The target is a P-II family nitrogen regulator from Actinomycetota.

Target sequence: MMKIEAVVVRDRVETVMEAVEAATGHVGVTVIEAVGHGREKGITHEYRGRVFESRFLPKALMTFVVRDELADAVIEAIADAARTGHENGDGICWMTPVSGVTHNRTGAPLEEKEPA

Starting nanobody, numbered sequentially along its chain: QVQLVESGGGLVQAGGSLRLSCAASGSTDGISLIGWYRQAPGKQRDFLAVITKRGNAAYADSVKGRFTISRDNAKNTAYLQMNSLKVEDTAVYYCAAYDKERKGSRYWGQGTQVTVSS

Predicted complex (target, then binder):
């Protein structure tokens, strides 16, 4: 199986999830939301206690586990869905081979057996 | 903006083959995925297969090894080759196109009937 991870613009999370569902018919996803870009709390310039020295862009880390034969279609679907048309900041996606993927409820291998 | 037209459905005996076509027209530049779904009477629409612009394909387990999706980007057409057909494959078959800029929706064709007789 392949673990596919993608860093995307936060506003694209739903679009990317829809594209992966369209590419696989059904898939679970884990999303970790992140904020931070440069010095969001570096130097305080006070106007009613607000900091105005840096801007950050909302991002998300999305994680999918898919069968090996689906991985190329899923990577392409993610990259296309994450693309905003801006010059940069659209993120990256990658795959990592994984073994021992286990269904937590049953302890069974996810790829080979799924209990009824 | 995008119109999808399915063709190639019909009546076939179990064990037989059919090839479905899905021709896309209109503003097709944003289409990233073209897929096939089916709906049997009284059932929900089921995913079958999808193909990307680069030709990467994915299949539902129920049709893997029997169905093959392909795509001709120059013609904006996707194909579904269906082999070893079973009575359970009887359904209306729909083409769908996914455009990443069209939130919450896909373009759908009108469907083509496939009937597999024993």
């Amino acid at each position: 199986m392949m673990k596919i991870e993608a860093v995307v613009v936060r506003d694209r999370v739903e679009t990317v999830m829809e594209a992966v569902e369209a590419a696989t018919g059904h898939v679970g996803v884990t999303v970790i939301e992140a904020v931070g870009h440069g010095r969001e709390k570096g130097i305080t310039h006070e106007y009613r206690g607000r900091v105005f020295e840096s801007r950050f862009l909302p991002k998300a880390l999305m994680t999918f586990v898919v069968r090996d034969e689906l991985a190329d279609a899923v990577i392409e679907a993610i990259a296309d869905a994450a693309r905003t048309g801006h010059e940069n900041g659209d993120g990256i996606c990658w795959m990592t081979p994984v073994s021992g993927v286990t269904h937590n409820r049953t302890g069974a291998p996810l790829e080979e057996k799924e209990p009824a | 903006q995008v119109q999808l037209v399915e063709s190639g459905g019909g009546l076939v005996q179990a064990g037989g083959s059919l090839r479905l076509s899905c021709a896309a027209s209109g503003s097709t530049d944003g289409i990233s995925l073209i897929g096939w779904y089916r709906q049997a009477p009284g059932k929900q629409r089921d995913f079958l297969a999808v193909i990307t612009k680069r030709g990467n394909a994915a299949y539902a387990d129920s049709v893997k090894g029997r169905f093959t999706i392909s795509r001709d980007n120059a013609k904006n057409t996707a194909y579904l080759q269906m082999n070893s057909l079973k009575v359970e494959d009887t359904a209306v078959y729909y083409c769908a196109a996914y455009d990443k800029e069209r939130k919450g929706s896909r373009y759908w064709g009108q469907g083509t009937q496939v009937t597999v007789s024993s």

The structures and binding outcomes here are all predictions, with no experimental measurements behind them.

## Step 1: T52A

Engineered into the starting nanobody, the T52A mutation loosened predicted binding sharply. T52, in CDR2, had rested against the target's helical residues A73 and E76 and hydrogen-bonded to E76. With alanine, the binder could not be placed reliably on the target. Alanine lacks both the hydroxyl and some of the bulk of threonine, so either loss could have mattered. The starting design remained the running best.

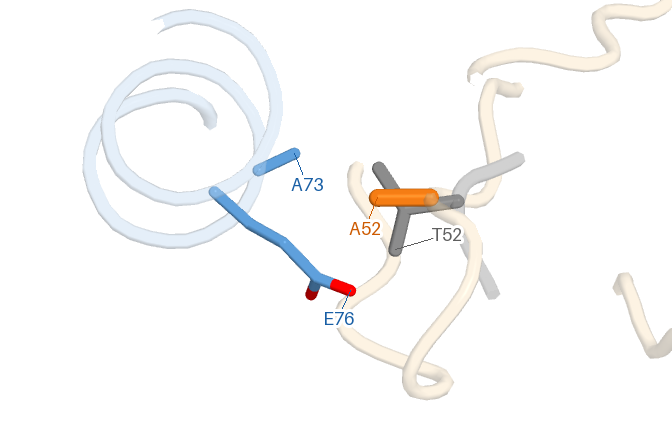
T52A beside target A73 and E76, with the old side chain in gray, the new one in orange and the target's residues in blue. Throughout, dashed lines are the polar contacts of just the one model drawn; the text follows the consensus of the predictions, so the two can differ.

## Step 2: A58G

Here is the call for A58G: predicted binding went up. The CDR2 alanine had only grazed target A23, L70 and A73, and glycine made similarly faint contact with target E69 and L70. Elsewhere, the binder's framework residue F47 gained packing against target L70, while binder S32 stopped packing against target D80 and binder K53 lost its backbone hydrogen bond to target E76. Removing the methyl group may have let the framework settle closer. A58G was carried forward.

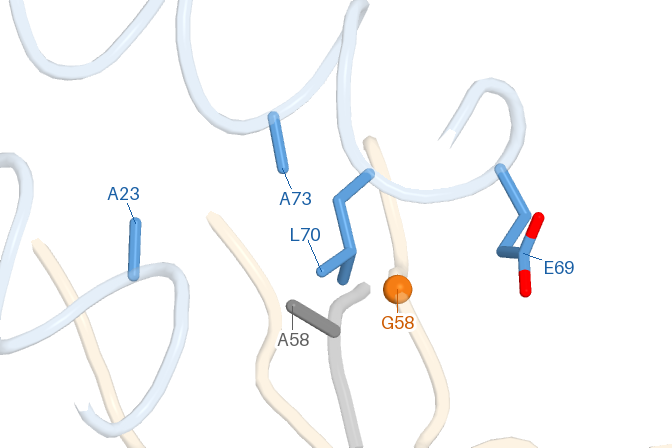
A58G with target A23, E69, L70 and A73.

## Step 3: G58Y

For the G58Y variant, the modelled interface bound far worse. Glycine had brushed target E69 and L70, whereas tyrosine left no dependable binding arrangement. If this part of CDR2 lies close to the target helix, there is probably no room for an aromatic ring. Glycine stayed.

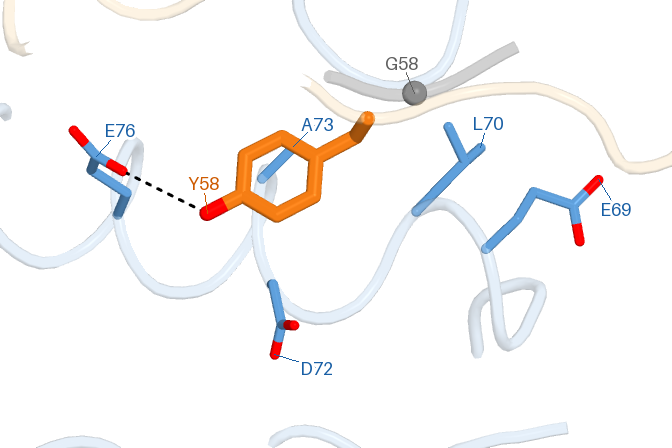
G58Y with target E69, L70, D72, A73 and E76.

## Step 4: R106Y

R106Y in the binder, compared with the running best, produced looser predicted binding. The CDR3 arginine had leaned against target A22. Tyrosine kept that contact and added a hydrogen bond to the same residue's backbone, so the contacts do not explain the decline. An extra hydrogen bond is no guarantee of a better design, and R106 was retained.

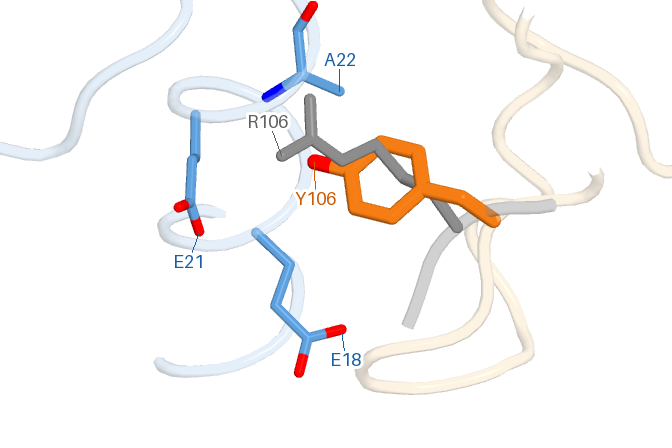
R106Y near target E18, E21 and A22.

## Step 5: G58R

With G58R, computed binding worsened greatly. Glycine's light contact with target E69 and L70 gave way to a complex too uncertain to interpret. A positive charge might seem a good partner for the target's E69, but arginine is also large. As with tyrosine, crowding was the likely problem, and the mutation was dropped.

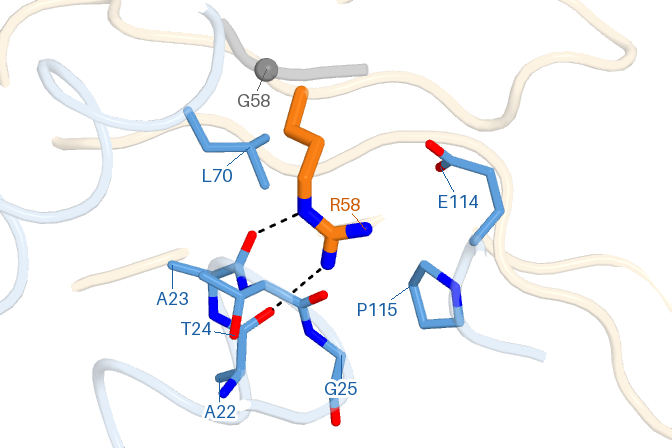
G58R with target residues including A22, A23, T24, G25 and L70.

## Step 6: Y98F

Introduced into the running best, Y98F tightened predicted binding. In CDR3, the tyrosine ring had covered target E18, A19 and A22, with hydrogen bonds to the backbone of T15 and A19 on that helix. Phenylalanine kept the packing without the bonds, and L33 in the binder's CDR1 picked up contact with target A19.

Burying a hydroxyl means stripping water from it, and a helix backbone already satisfies most of its own hydrogen bonding. A plain hydrophobic ring may therefore have suited this alanine-rich patch better. Y98F joined A58G in the running best.

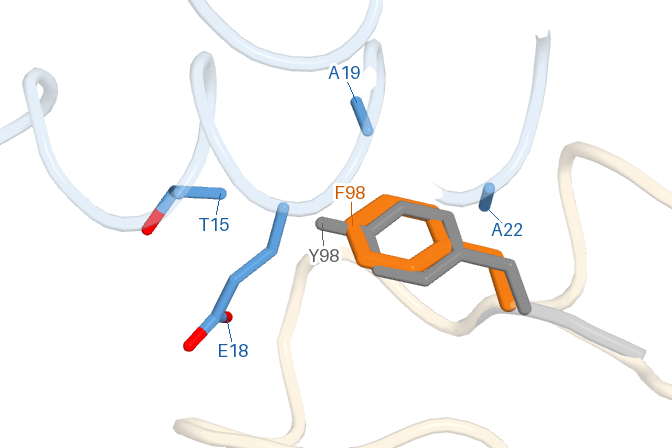
Y98F against target T15, E18, A19 and A22.

## Step 7: F98S

The prediction for F98S was that binding fell steeply. Phenylalanine had lain across target E18, A19 and A22, while the serine variant found no trustworthy placement. A small polar side chain presumably could not replace the ring's broad nonpolar surface. F98 was kept.

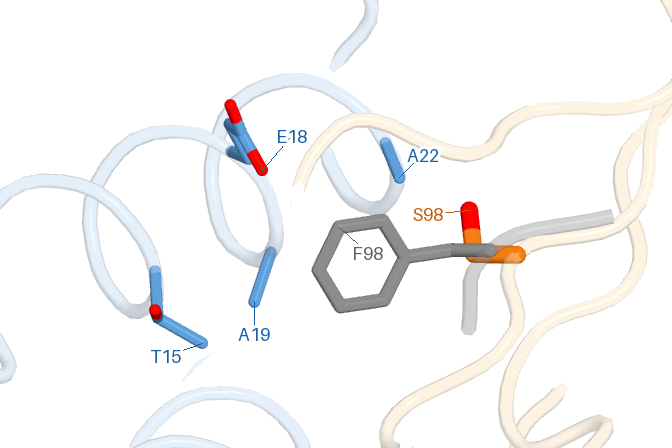
F98S with target T15, E18, A19 and A22.

## Step 8: K53R

For the K53R variant, the interface was predicted to bind about as before. The CDR2 lysine had scarcely reached target E76, and arginine formed a salt bridge with target D80. Exposed salt bridges often bring little net benefit because water already stabilizes both charges, which may have been the case here. The running best was unchanged.

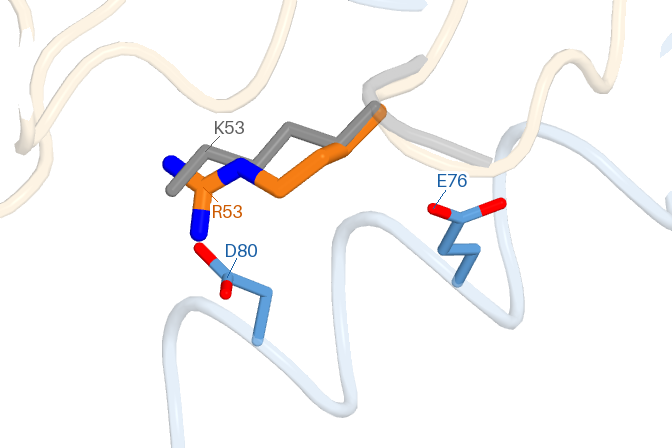
K53R near target E76 and D80.

## Step 9: E101D

Compared with the running best, E101D produced roughly equivalent modelled binding. The CDR3 glutamate had made marginal contact with target R12, and the shorter aspartate had no consistent partner. The neighboring binder residue K100 also lost its hydrogen bond to the backbone of target D80 and its packing against target A81. These contacts appeared to count for little, and E101D was not adopted.

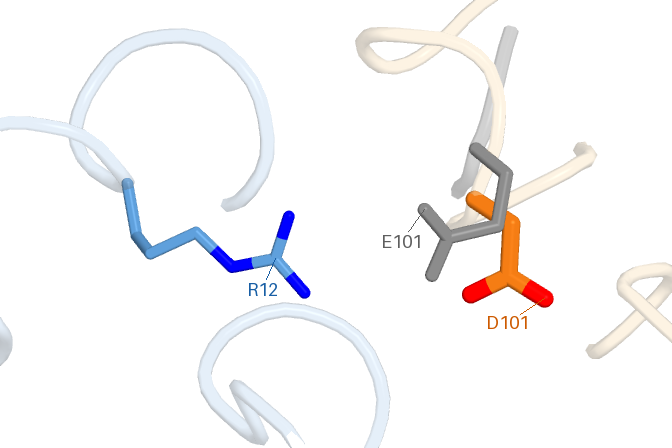
E101D with target R12.

## Step 10: G104I

In the case of G104I, predicted binding held about level. This CDR3 glycine had hydrogen-bonded through its backbone to target E18, whereas isoleucine made no lasting contact. Binder S105 took over the bond to target E18, and the binder's framework residue Y37 came against target G25. The gains and the loss may have cancelled out, and the mutation was set aside.

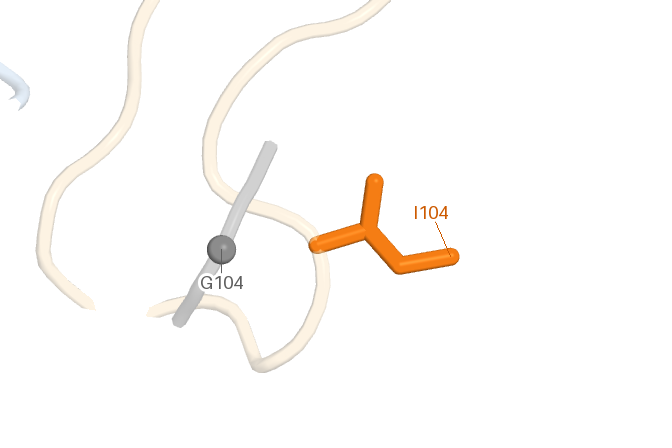
G104I, with the old binder laid onto the new pose and no target residue close enough to draw.

## Step 11: F98V

Built into the running best, F98V greatly weakened predicted binding. Where the ring had spanned target E18, A19 and A22, valine reached only A22. Binder K100 also lost its hydrogen bond to the backbone of target D80 and its contact with target A81. Hydrophobicity alone seemed insufficient at position 98 without the reach of a ring, so phenylalanine stayed.

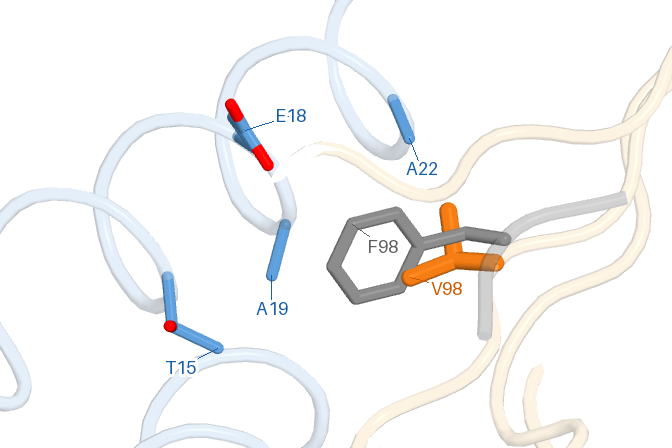
F98V beside target T15, E18, A19 and A22.

## Step 12: T52Y

The call for T52Y was a large drop in computed binding. Threonine had fitted against target A73 and E76 and hydrogen-bonded to the latter, but tyrosine yielded no reliable complex. It also carries a hydroxyl, though at the far end of a bulky ring that probably could not fit the same space. The mutation was discarded.

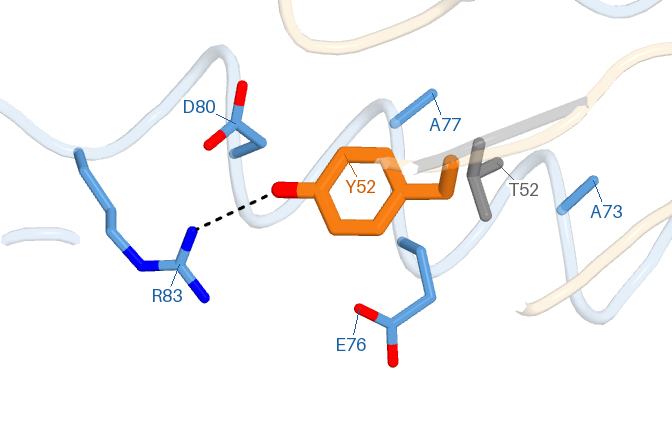
T52Y with target A73, E76, A77, D80 and R83.

## Step 13: T52V

For the T52V variant, the predicted interface bound far worse. Valine is close to threonine in shape, with a methyl in place of the hydroxyl. It preserved the packing against target A73 and E76 but lost the hydrogen bond to E76. Binder L33 also came away from target A19 and A77.

New contacts did not compensate: binder Y37 hydrogen-bonded to the backbone of target A22, and binder D61 met target R67. Together with the alanine and tyrosine results, this suggested that position 52 needs a precisely placed hydroxyl on a small side chain. T52 remained.

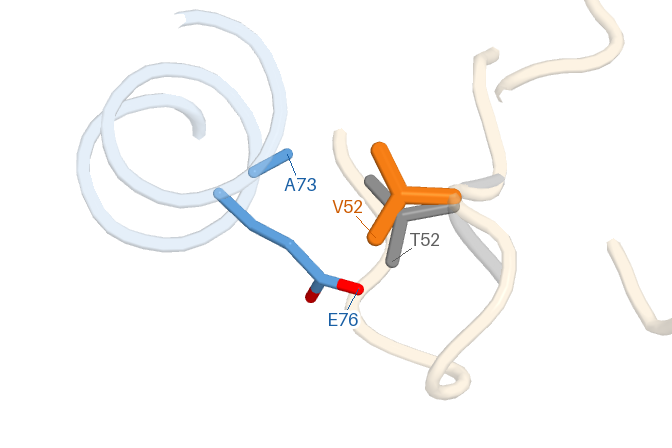
T52V against target A73 and E76.

## Step 14: G104P

G104P in the binder, set against the running best, produced tighter predicted binding. Proline gave up glycine's backbone hydrogen bond to target E18 and had no persistent target contact of its own. Binder S105 bonded to target E18 instead, and binder Y37 packed against target G25.

Isoleucine had caused the same contact changes without a benefit, so they alone do not explain the gain. Proline restricts the backbone and may have steadied CDR3 in a shape suited to binding. The running best became A58G+Y98F+G104P.

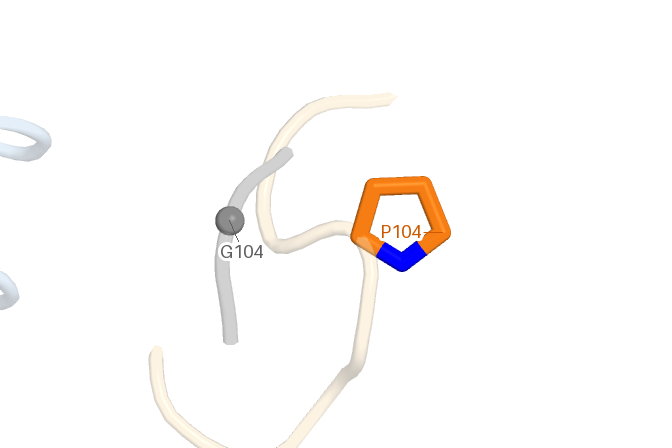
G104P, with the old binder overlaid on the new pose and no target residue near enough to show.

## Step 15: K100P

With K100P, expected binding stayed about the same. The CDR3 lysine had packed against target D80 and A81 and hydrogen-bonded to the backbone of target D80 and R83, but it also sat near the positive charges of target R12 and R83. Proline kept only the contact with target A81. Binder E101 gained a salt bridge to target R12, while binder S32 lost its hydrogen bond to target D80. More favorable charge interactions may have offset the lost contacts. K100 was left in place.

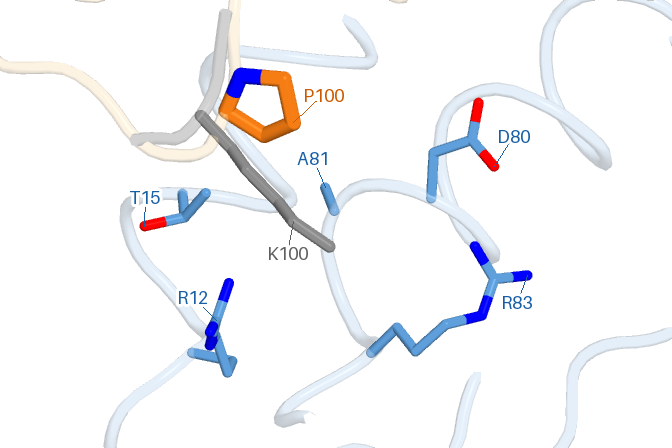
K100P among target R12, T15, D80, A81 and R83.

## Step 16: N56V

Engineered into the running best, N56V roughly preserved predicted binding. Valine kept this CDR2 position's packing against target D72 and A73 but lost its hydrogen bond to target E76. Binder K100 no longer packed against target D80 or sat close to the charge of target R83. Unlike the bond from binder T52, this bond to the same glutamate appeared dispensable. N56V was not carried forward.

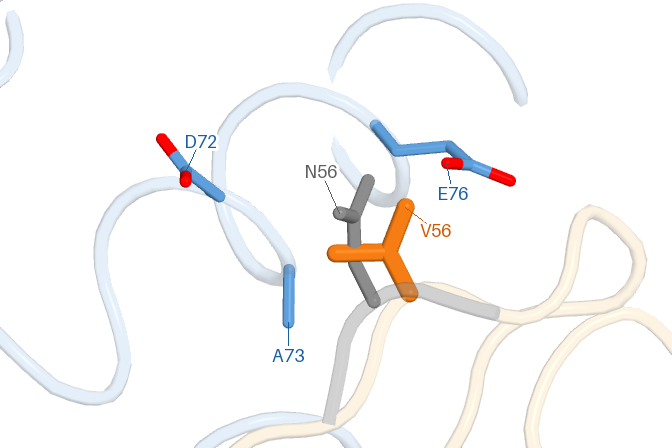
N56V beside target D72, A73 and E76.

## Step 17: F98R

Here is the call for F98R: modelled binding was down by a wide margin. Arginine still lay against target E18, A19 and A22, and it added a salt bridge to target E18 and a hydrogen bond to the backbone of target T15. However, the binder shifted, and its S32 and K100 lost their hydrogen bonds to target D80, although K100 also moved clear of target R12. Placing a charge on a largely nonpolar patch probably cost more than the new bonds returned. F98 stayed.

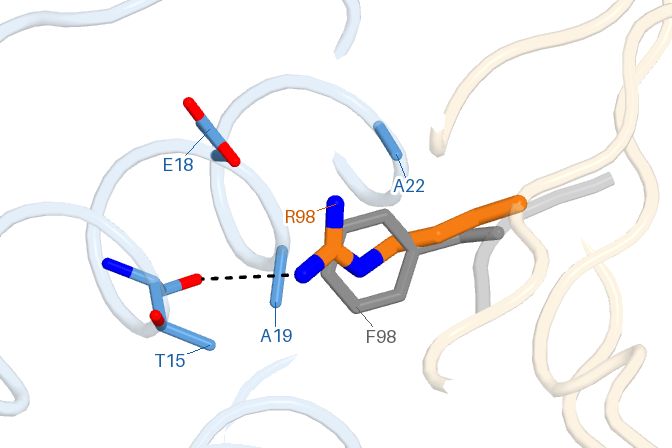
F98R with target T15, E18, A19 and A22.

## Step 18: K53R

K53R, tried again on a running best that now included G104P, produced essentially equivalent predicted binding. This time arginine, like lysine, only skimmed target E76, and it made no salt bridge to target D80. The similar outcome with and without that bridge suggested that it contributed little. Lysine was retained.

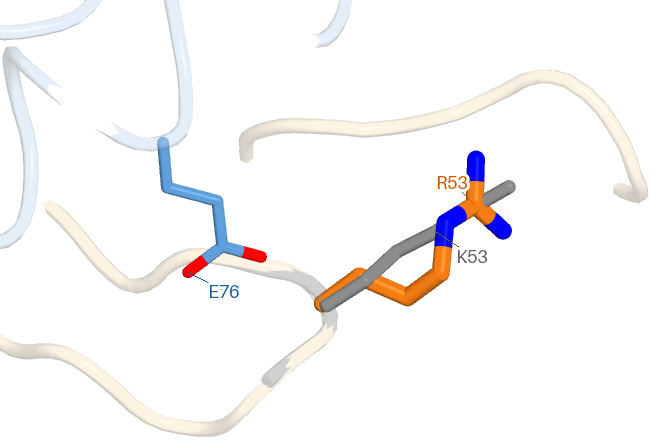
K53R next to target E76.

## The resulting design

The best design overall was A58G+Y98F+G104P, predicted to bind far better than the starting nanobody and with a confidently modelled interface.

Final sequence: QVQLVESGGGLVQAGGSLRLSCAASGSTDGISLIGWYRQAPGKQRDFLAVITKRGNAGYADSVKGRFTISRDNAKNTAYLQMNSLKVEDTAVYYCAAFDKERKPSRYWGQGTQVTVSS

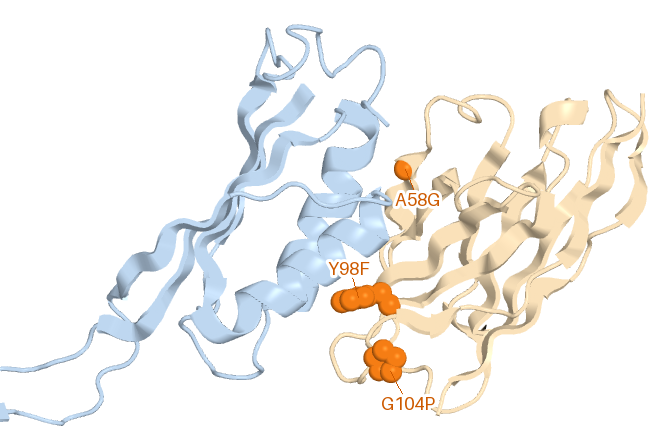
The whole final complex, with the target in pale blue, the binder in pale orange and the side chains that differ from the start as orange spheres.

## What this target wants from a binder

The predictions favor a close fit over two alanine-rich target helices, one bearing A19, A22 and A23 and the other A73 and A77. Binder L33, F47 and V50 supplied nonpolar contact there. At binder position 98, phenylalanine did best, apparently because it is both broad and nonpolar. Tyrosine was less favorable, and serine, valine and arginine were far worse.

In CDR2, the predictions favor threonine at 52, hydrogen-bonded to target E76, and glycine at 58, where space seemed tight. In CDR3, they favor proline at 104, possibly for loop shape, and arginine over tyrosine at 106. Binder positions 53, 56, 100 and 101 tolerated the mutations tried without gaining from them.

The changes to avoid, on these predictions, are adding bulk at 58, removing or displacing the hydroxyl at 52, and trading the ring at 98 for a small or charged side chain, even one that offers extra polar contacts.